A minibinder against a flavodoxin-like protein from Companilactobacillus

The surface covered by the binder, on a flavodoxin-like domain-containing protein from Companilactobacillus, consisted of one face of a helix and several nearby loops, with a mix of aromatic and charged side chains. The 63-residue minibinder met it with two helices, an adjoining loop and its C-terminal tail.

Target sequence: MKTLIVYYSKTGVVDKMAHFISTKLGDVVLYRIQTVHTYASGMYDAWDQAQVEIADNQMPELAGTLPNLDDYDNIIIGGPVWGFNPSNPILSYVRQNDFSNKNILAFWTYYDHDEKYASALHREVPTFNPKNGLELSMSLMDNDKLLNQNVDKWLQEGKFN

Starting binder: MDKELLELIKRVVKESYEELKKGGSIYKILLRHGAKDADIAYIALIVYVRENHPEIKLKPQFR

The predicted pose of the binder on its target:
């Protein structure tokens, strides 16, 4: 059964986790989402760009050729928490794809607090069950033993391995 | 920004100044001060601090 890990990573943290998760799977393809226009290097300038996208309800245009979901039964959606929500590139991706009849897992990274990512993603992707989410705090990602245990359990419960 | 939200943000900055300067959790600070809508208060705090307290280097959750 072929798995797609589709993810967005601004600073590389999600990218590192996507690659780690892929080592737990057999037949897997990694696809890193890129935006046509990259966010500014300064944090406040980039944050302002993201807030404008939200205010205009105009998520960023994605670069390249997106994977054809017809090739995959199993999808893992990965991204960072921005503010309290999924990142704008993840929202752009999920709004332009149909996840009907797909098995969905999701993971997300955060360093302050996460309360709403699972429910926000479920509203965008109704086939994603919030129970199938993996919340990755900075402390969890820095603990190799606990990280391995949590990823293994999450993949096993989702029947992805 | 409405008046009640502005008063909350001013109180947060006054009472949690040193914690904000050290990069403390914006969410936990707002919750401690009774913010009813964390999303709105979060954005309002970032805007207010950037304009009025540039010595505080807030780091929104944006990695």
């Amino acid at each position: 059964m072929k798995t797609l890990i589709v993810y967005y990573s601004k600073t590389g943290v999600v990218d590192k986790m996507a690659h780690f998760i892929s080592t737990k799977l057999g037949d897997v393809v990694l696809y890193r989402i890129q935006t046509v226009h990259t966010y500014a290097s300064g944090m406040y300038d980039a944050w302002d760009q993201a807030q404008v996208e939200i205010a205009d309800n105009q998520m960023p245009e994605l670069a390249g050729t997106l994977p054809n979901l017809d090739d995959y039964d199993n999808i893992i959606i990965g991204g960072p928490v921005w503010g309290f929500n999924p990142s704008n590139p993840i929202l752009s991706y999920v709004r332009q794809n149909d996840f009907s009849n797909k098995n969905i897992l999701a993971f997300w990274t955060y360093y302050d607090h996460d309360e709403k990512y699972a429910s926000a993603l479920h509203r965008e992707v109704p086939t994603f069950n919030p129970k199938n989410g993996l919340e990755l705090s900075m402390s969890l990602m820095d603990n190799d033993k606990l990280l391995n245990q949590n990823v293994d359990k999450w993949l096993q419960e989702g029947k992805f391995n | 920004m409405d008046k009640e939200l502005l008063e909350l943000i001013k109180r947060v900055v006054k009472e949690s100044y040193e914690e904000l300067k050290k990069g403390g959790s914006i969410y936990k600070i707002l919750l401690r001060h009774g913010a009813k809508d964390a999303d709105i208060a979060y954005i309002a705090l970032i805007v207010y601090v950037r304009e009025n307290h540039p010595e505080i280097k807030l780091k929104p959750q944006f990695r």

All structures and binding effects described here were predicted by computation, not measured. Each round made one swap in the parent sequence, meaning the best design up to that point, and was judged against it.

Round 1 tried R63E at the tip of the binder's tail, where Arg63 rested against the target's Tyr111 and hydrogen-bonded through its backbone to Thr11. Predicted affinity increased, and the swap was carried forward. Glu63 kept those contacts and added a side-chain hydrogen bond to Thr11, while the backbone of the binder's Phe62 gained one to the target's Lys10. A carboxylate accepting a bond from threonine may have steadied the end of the tail.

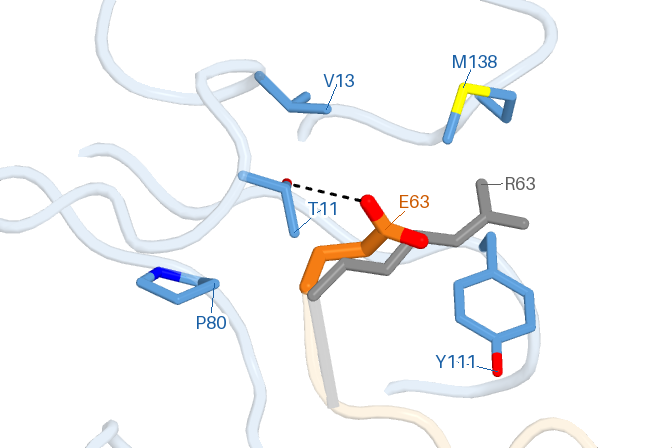
R63E near the target's Thr11 and Tyr111, with the old side chain in gray, the new one in orange and target residues in blue. Throughout, dashed lines are the polar contacts of just the one model drawn; the text goes by what most predictions agree on, which may be fewer bonds.

Round 2 made Q61R, also in the tail. Gln61 lay against the target's Val81, Tyr110, Tyr111 and Asp112, hydrogen-bonding to the backbone of Gly83 and of Tyr111 through His113. The result was a large predicted loss, and the model could not place the binder reliably. Arginine was probably too long for a site where an amide could both donate and accept bonds.

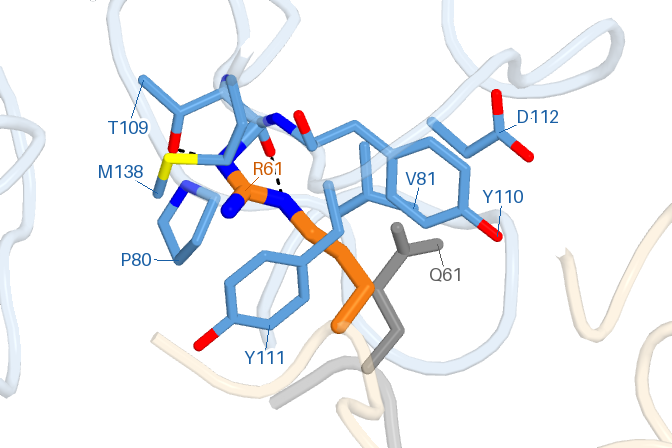
Q61R with the target's Val81, Tyr110, Tyr111 and Asp112.

In round 3, S25D replaced a loop serine that hydrogen-bonded to the target's Asp112. The variant was less likely to bind, by the model. Asp25 bonded to the target's His113 instead, and amid other shifts the binder's Tyr27 lost its bond to Glu115. Repulsion between the two aspartates may have displaced the loop.

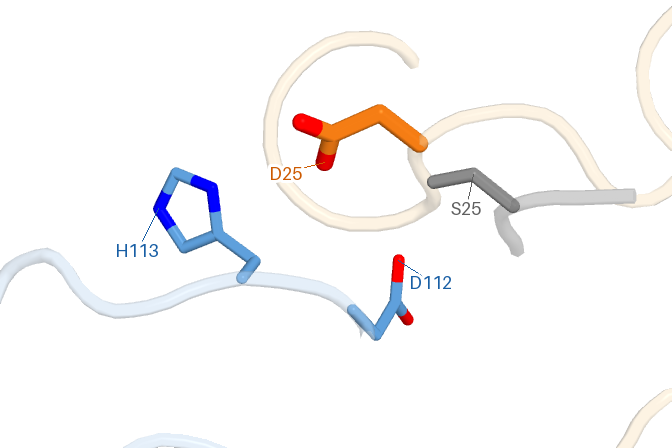
S25D beside the target's Asp112 and His113.

Round 4 returned to the tail with P60L. Pro60 touched the target's Met43 and Trp47 and made a backbone hydrogen bond to Tyr111. The swap brought a predicted gain and joined the parent sequence. Leu60 gave up that bond but reached Tyr44 as well as Met43 and Trp47, suggesting that fuller coverage of this hydrophobic patch was worth more.

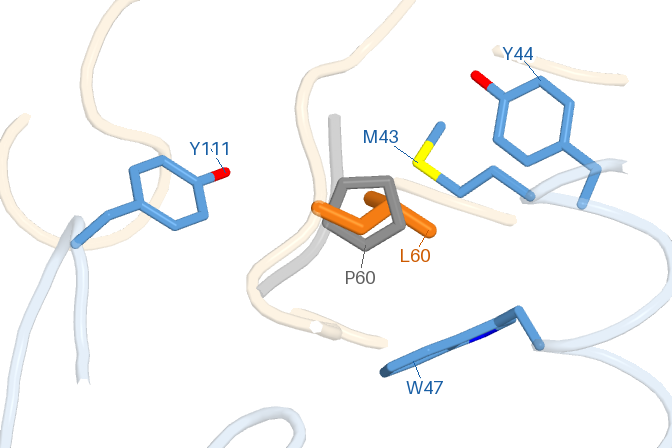
P60L with the target's Met43, Tyr44, Trp47 and Tyr111.

Round 5 tested Q61N, shortening the amide side chain that bonded to the target's backbone at Gly83 and Tyr111 through His113. Predicted affinity was essentially unchanged, and the parent sequence stayed. Asn61 kept those bonds, although the binder's Lys59 and Glu63 lost their backbone bonds to Tyr111 and Thr11. The amide apparently still served, with some adjustment of the tail.

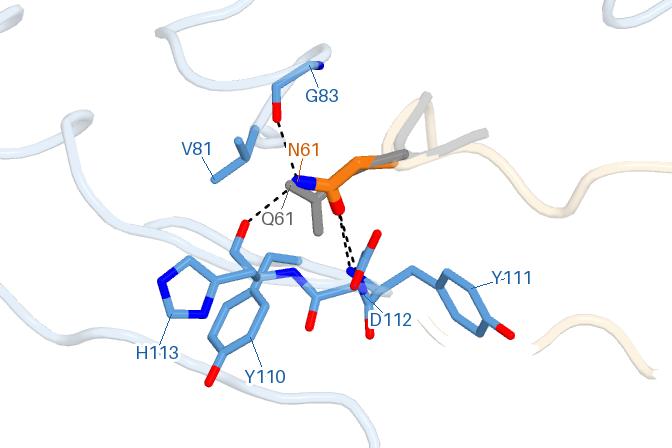
Q61N with the target's Gly83, Tyr111, Asp112 and His113.

Round 6 applied D39A to the binder's third helix, where Asp39 touched the target's Phe84 and formed a salt bridge with Lys116. There was no clear predicted gain or loss, so the swap was set aside. Ala39 retained only the Phe84 contact. The salt bridge seemed to contribute little, as is common when water competes for the charges.

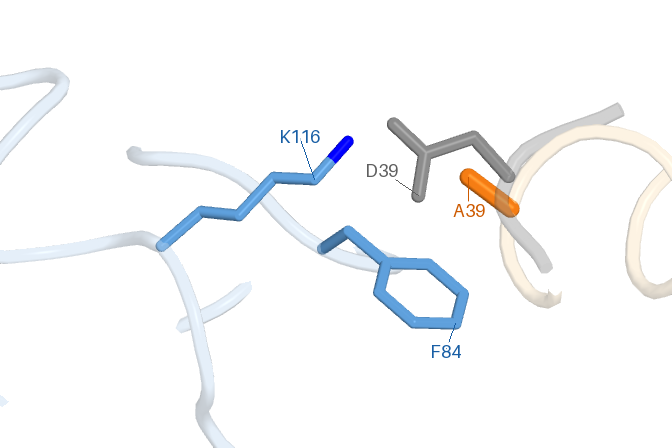
D39A beside the target's Phe84 and Lys116.

In round 7 the swap was F62E. The tail's Phe62 sat among the target's Lys10, Ala46, Trp47, Ala50 and Trp82, with its backbone bonded to Lys10. Predicted affinity fell sharply. Glu62 still met both tryptophans and bonded to the Gly83 backbone, but lost the alanines and Lys10, and the binder's residues 61 and 63 each lost backbone pairing. A charge in this largely nonpolar pocket was probably costly.

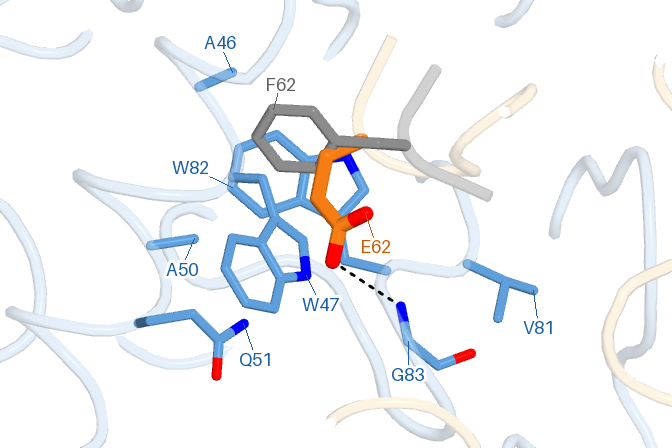
F62E among the target's Ala46, Trp47, Ala50, Trp82 and Gly83.

Round 8 tried L58V, farther up the tail, where the backbone of Leu58 hydrogen-bonded to the target's Tyr44. This gave a predicted loss. Val58 lacked the bond and only grazed Met43 and Tyr44. Valine branches close to the main chain, which may have favored a different backbone shape.

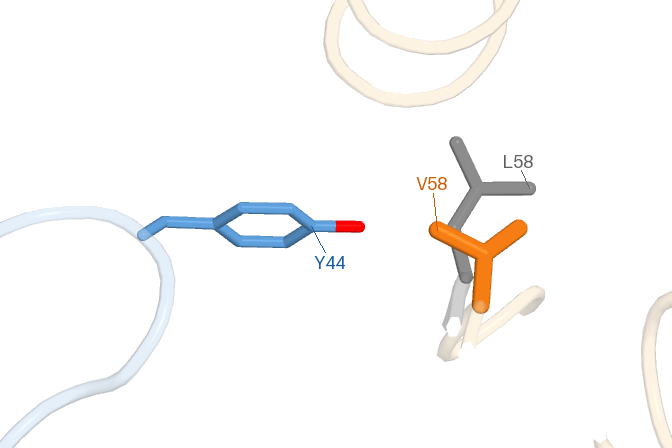
L58V next to the target's Tyr44.

Round 9 made D39K, reversing the charge of the binder residue that touched the target's Phe84 and paired with Lys116. By the model, the variant was about as likely to bind as the parent sequence, which was retained. Lys39 touched Phe84 alone. Together with the alanine result, this suggested that charge mattered little here.

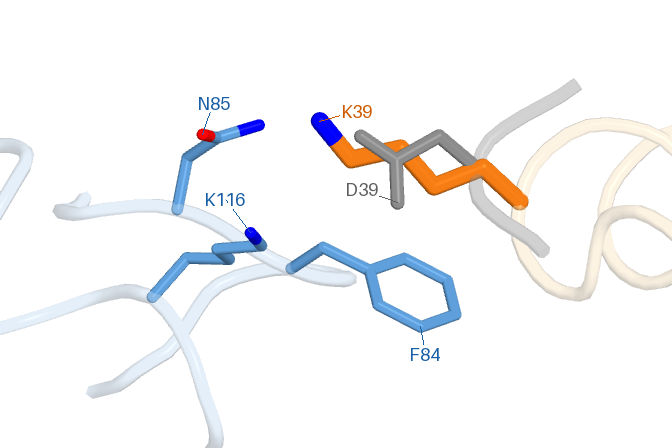
D39K with the target's Phe84, Asn85 and Lys116.

Round 10 introduced R50N in the third helix. Arg50 lay against the target's Tyr44 and formed a salt bridge with Asp48. A large predicted loss followed. Asn50 hardly reached Tyr44, and distant contacts shifted too, including loss of the bond from the binder's Ser25 to Asp112. Arginine's length and charge may have helped position the whole binder.

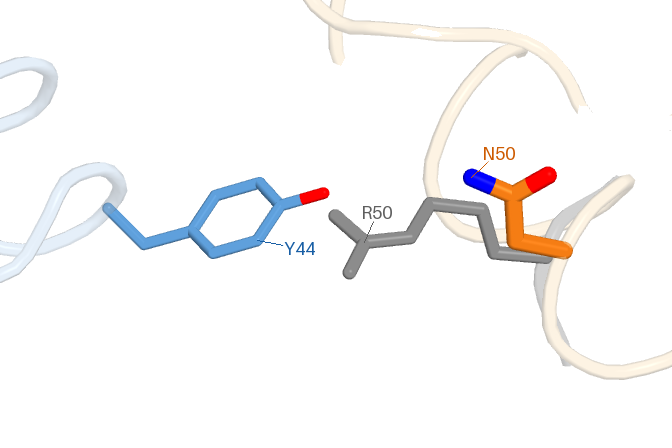
R50N near the target's Tyr44, with the old binder laid onto the new pose.

In round 11, E63I replaced the terminal glutamate, which bonded to the target's Thr11 through both backbone and side chain. Predicted affinity decreased. Ile63 touched Tyr111 but made no bonds to Thr11, and the binder's Phe62 lost its bond to Lys10. Arginine and glutamate had both allowed backbone pairing with Thr11, so a flexible polar residue seemed to suit this position better than a branched hydrophobic one.

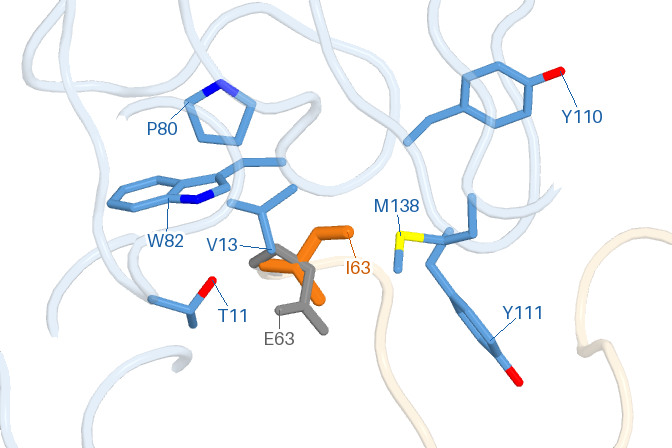
E63I with the target's Thr11, Val13 and Tyr111.

Round 12 tested Q61W, putting an indole in place of the amide that bonded to the target's Gly83 and Tyr111 through His113. The design became far less likely to bind, by the model. Trp61 touched Tyr110, Tyr111 and Met138 but made none of those bonds, and the tail lost its backbone bonds to Lys10 and Thr11. The bulky ring probably forced the tail out of position.

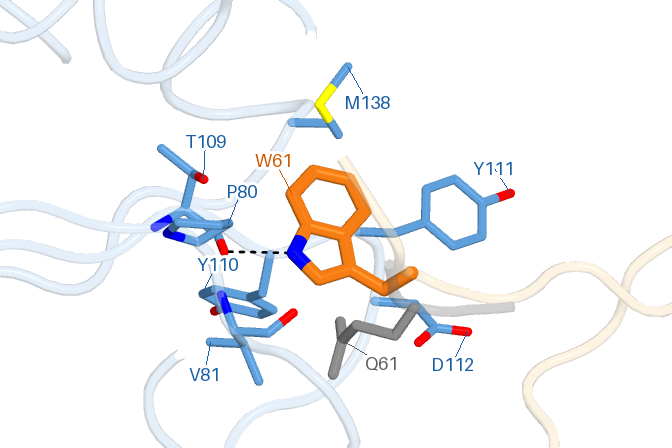
Q61W with the target's Tyr110, Tyr111, Asp112 and Met138.

Round 13 tried Q61V at the same glutamine, which also rested against the target's Val81 and Asp112. Predicted affinity dropped steeply. Val61 preserved those contacts and the main-chain pairing with Gly83, but had no polar side chain to bond with the target's backbone. Fitting into the space was apparently not enough.

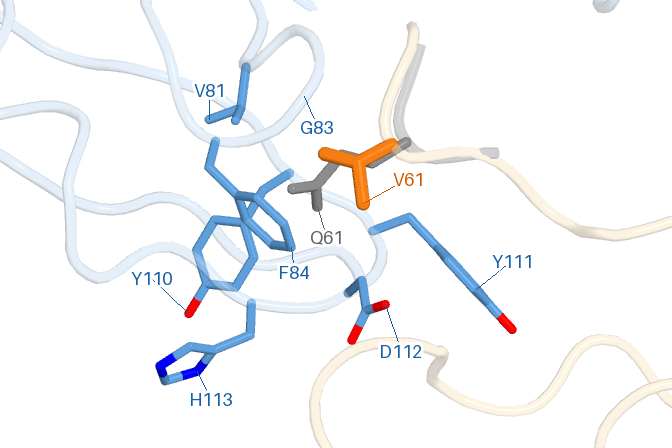
Q61V with the target's Val81, Gly83, Tyr111, Asp112 and His113.

In round 14, A38I enlarged a third-helix residue that touched the target's Phe84. The model made this variant more likely to bind, and it became the parent sequence. Ile38 also touched Phe84. Nearby, the binder's Asp39 left Phe84 and bonded to Asn85, Tyr27 gained a bond to His113, and Tyr42 reached Gly83. The larger side chain may have covered the ring better and settled its neighbors.

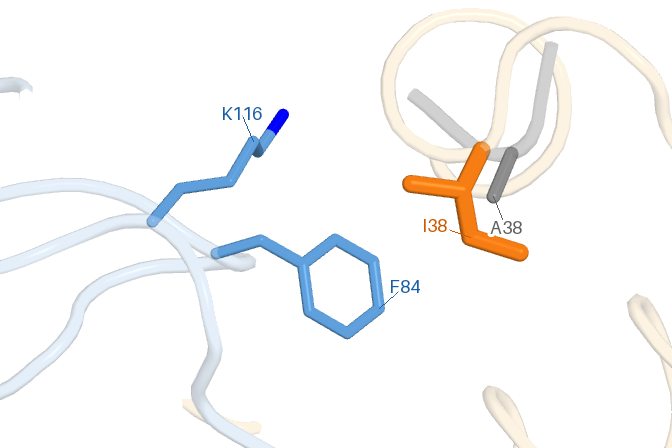
A38I beside the target's Phe84 and Lys116.

Round 15 made F62Y, adding a hydroxyl to the ring held among the target's Lys10, Ala46, Trp47, Ala50 and Trp82. The outcome was a predicted loss. Tyr62 kept the tryptophans and hydrogen-bonded to Gln51, but lost Lys10 and both alanines. Accommodating the hydroxyl probably shifted the ring within its pocket, at a cost the new bond did not repay.

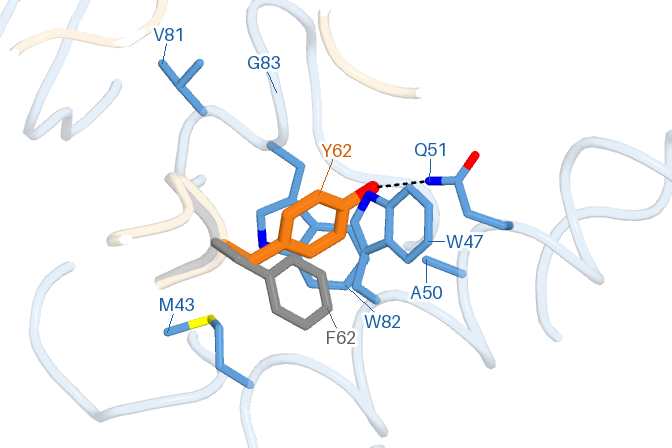
F62Y among the target's Trp47, Ala50, Gln51 and Trp82.

Round 16 applied L60R to the leucine covering the target's Met43, Tyr44 and Trp47. Predicted affinity decreased greatly, and no dependable bound arrangement emerged. With no contacts to inspect, a plausible reason was that this patch, which had accepted proline and leucine, could not accommodate a long charged side chain.

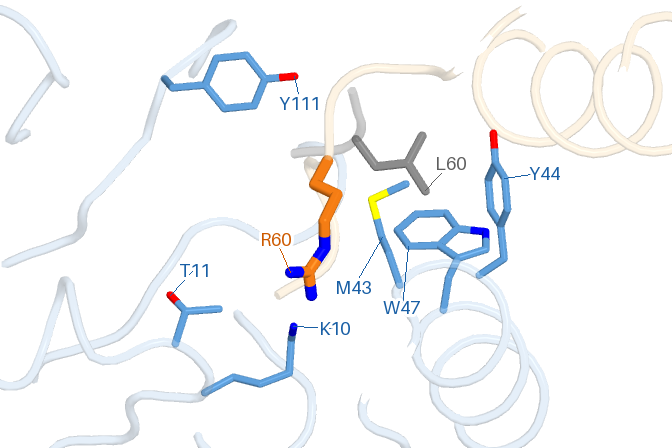
L60R near the target's Met43, Tyr44 and Trp47, with the variant laid onto the earlier design's pose.

Round 17 repeated Q61N in a parent sequence that now carried Ile38, with Gln61 still bonded to the target's Gly83 and Tyr111 through His113. This time the swap produced a predicted loss. Asn61 again held those bonds, but the binder's Leu58 and Lys59 lost their backbone bonds to Tyr44 and Tyr111. The shorter side chain may have tugged on the tail, though the contacts did not clearly explain the difference from round 5.

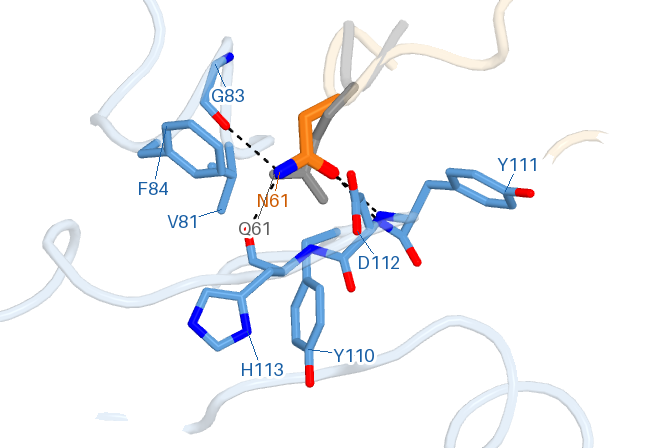
Q61N with the target's Val81, Gly83, Tyr111, Asp112 and His113.

In round 18, Y27K changed the binder's second helix. Tyr27 lay against the target's Phe84 and His113 and hydrogen-bonded to His113, Glu115 and, through its backbone, Asp112. The variant was much less likely to bind, by the model, and its placement was uncertain. Despite the acidic neighbors, a positive charge apparently could not replace the ring and its hydroxyl.

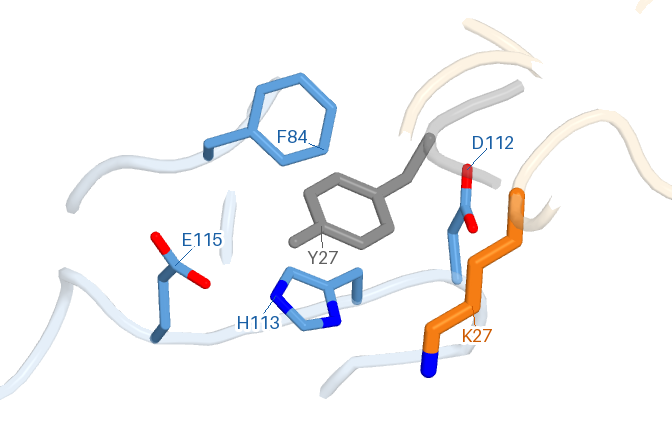
Y27K near the target's Phe84, Asp112, His113 and Glu115, with the variant laid onto the earlier design's pose.

Round 19 tested R50A, removing the side chain that lay along the target's Tyr44 and paired with Asp48. The predicted loss was large. Ala50 of the binder made no lasting contact with the target, and Phe62 lost its bond to Lys10. As with asparagine, the likely cause was losing the salt bridge and the Tyr44 contact together.

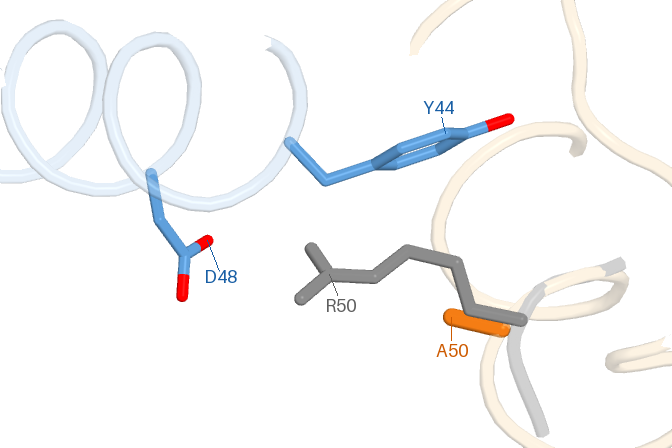
R50A beside the target's Tyr44 and Asp48.

The best design overall came from round 14 and carried R63E, P60L and A38I. It showed a large predicted gain over the start, and its interface was modelled with confidence.

Final binder: MDKELLELIKRVVKESYEELKKGGSIYKILLRHGAKDIDIAYIALIVYVRENHPEIKLKLQFE

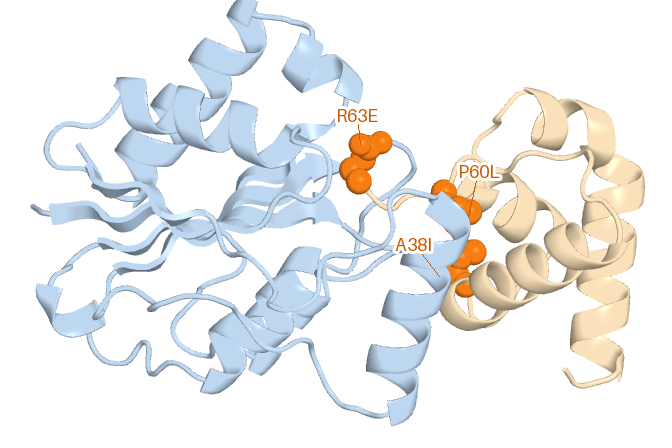
The final complex, with the target in pale blue, the binder in pale orange and the side chains that differ from the start as orange spheres.

The predictions favored a tail with closely matched side chains: leucine at binder position 60 over the target's Met43, Tyr44 and Trp47, glutamine at 61 bonding to the backbone at Gly83 and Tyr111 through His113, phenylalanine at 62 against Trp47 and Trp82, and glutamate at 63 bonding to Thr11. Leucine was preferred to valine at 58. Elsewhere on the binder, they favored Arg50 against the target's Tyr44 and Asp48, Tyr27 and Ile38 against Phe84, and Ser25 beside Asp112. Position 39 tolerated an acidic, a small or a basic residue.

The largest predicted losses came from putting charge on the hydrophobic surfaces at binder positions 60 and 62, giving up the amide at 61, shortening Arg50 or replacing Tyr27 with lysine. The predictions also argued against asparagine at 61 once Ile38 was present, a hydroxyl on the ring at 62, isoleucine at 63, and an acid at 25 facing the target's Asp112.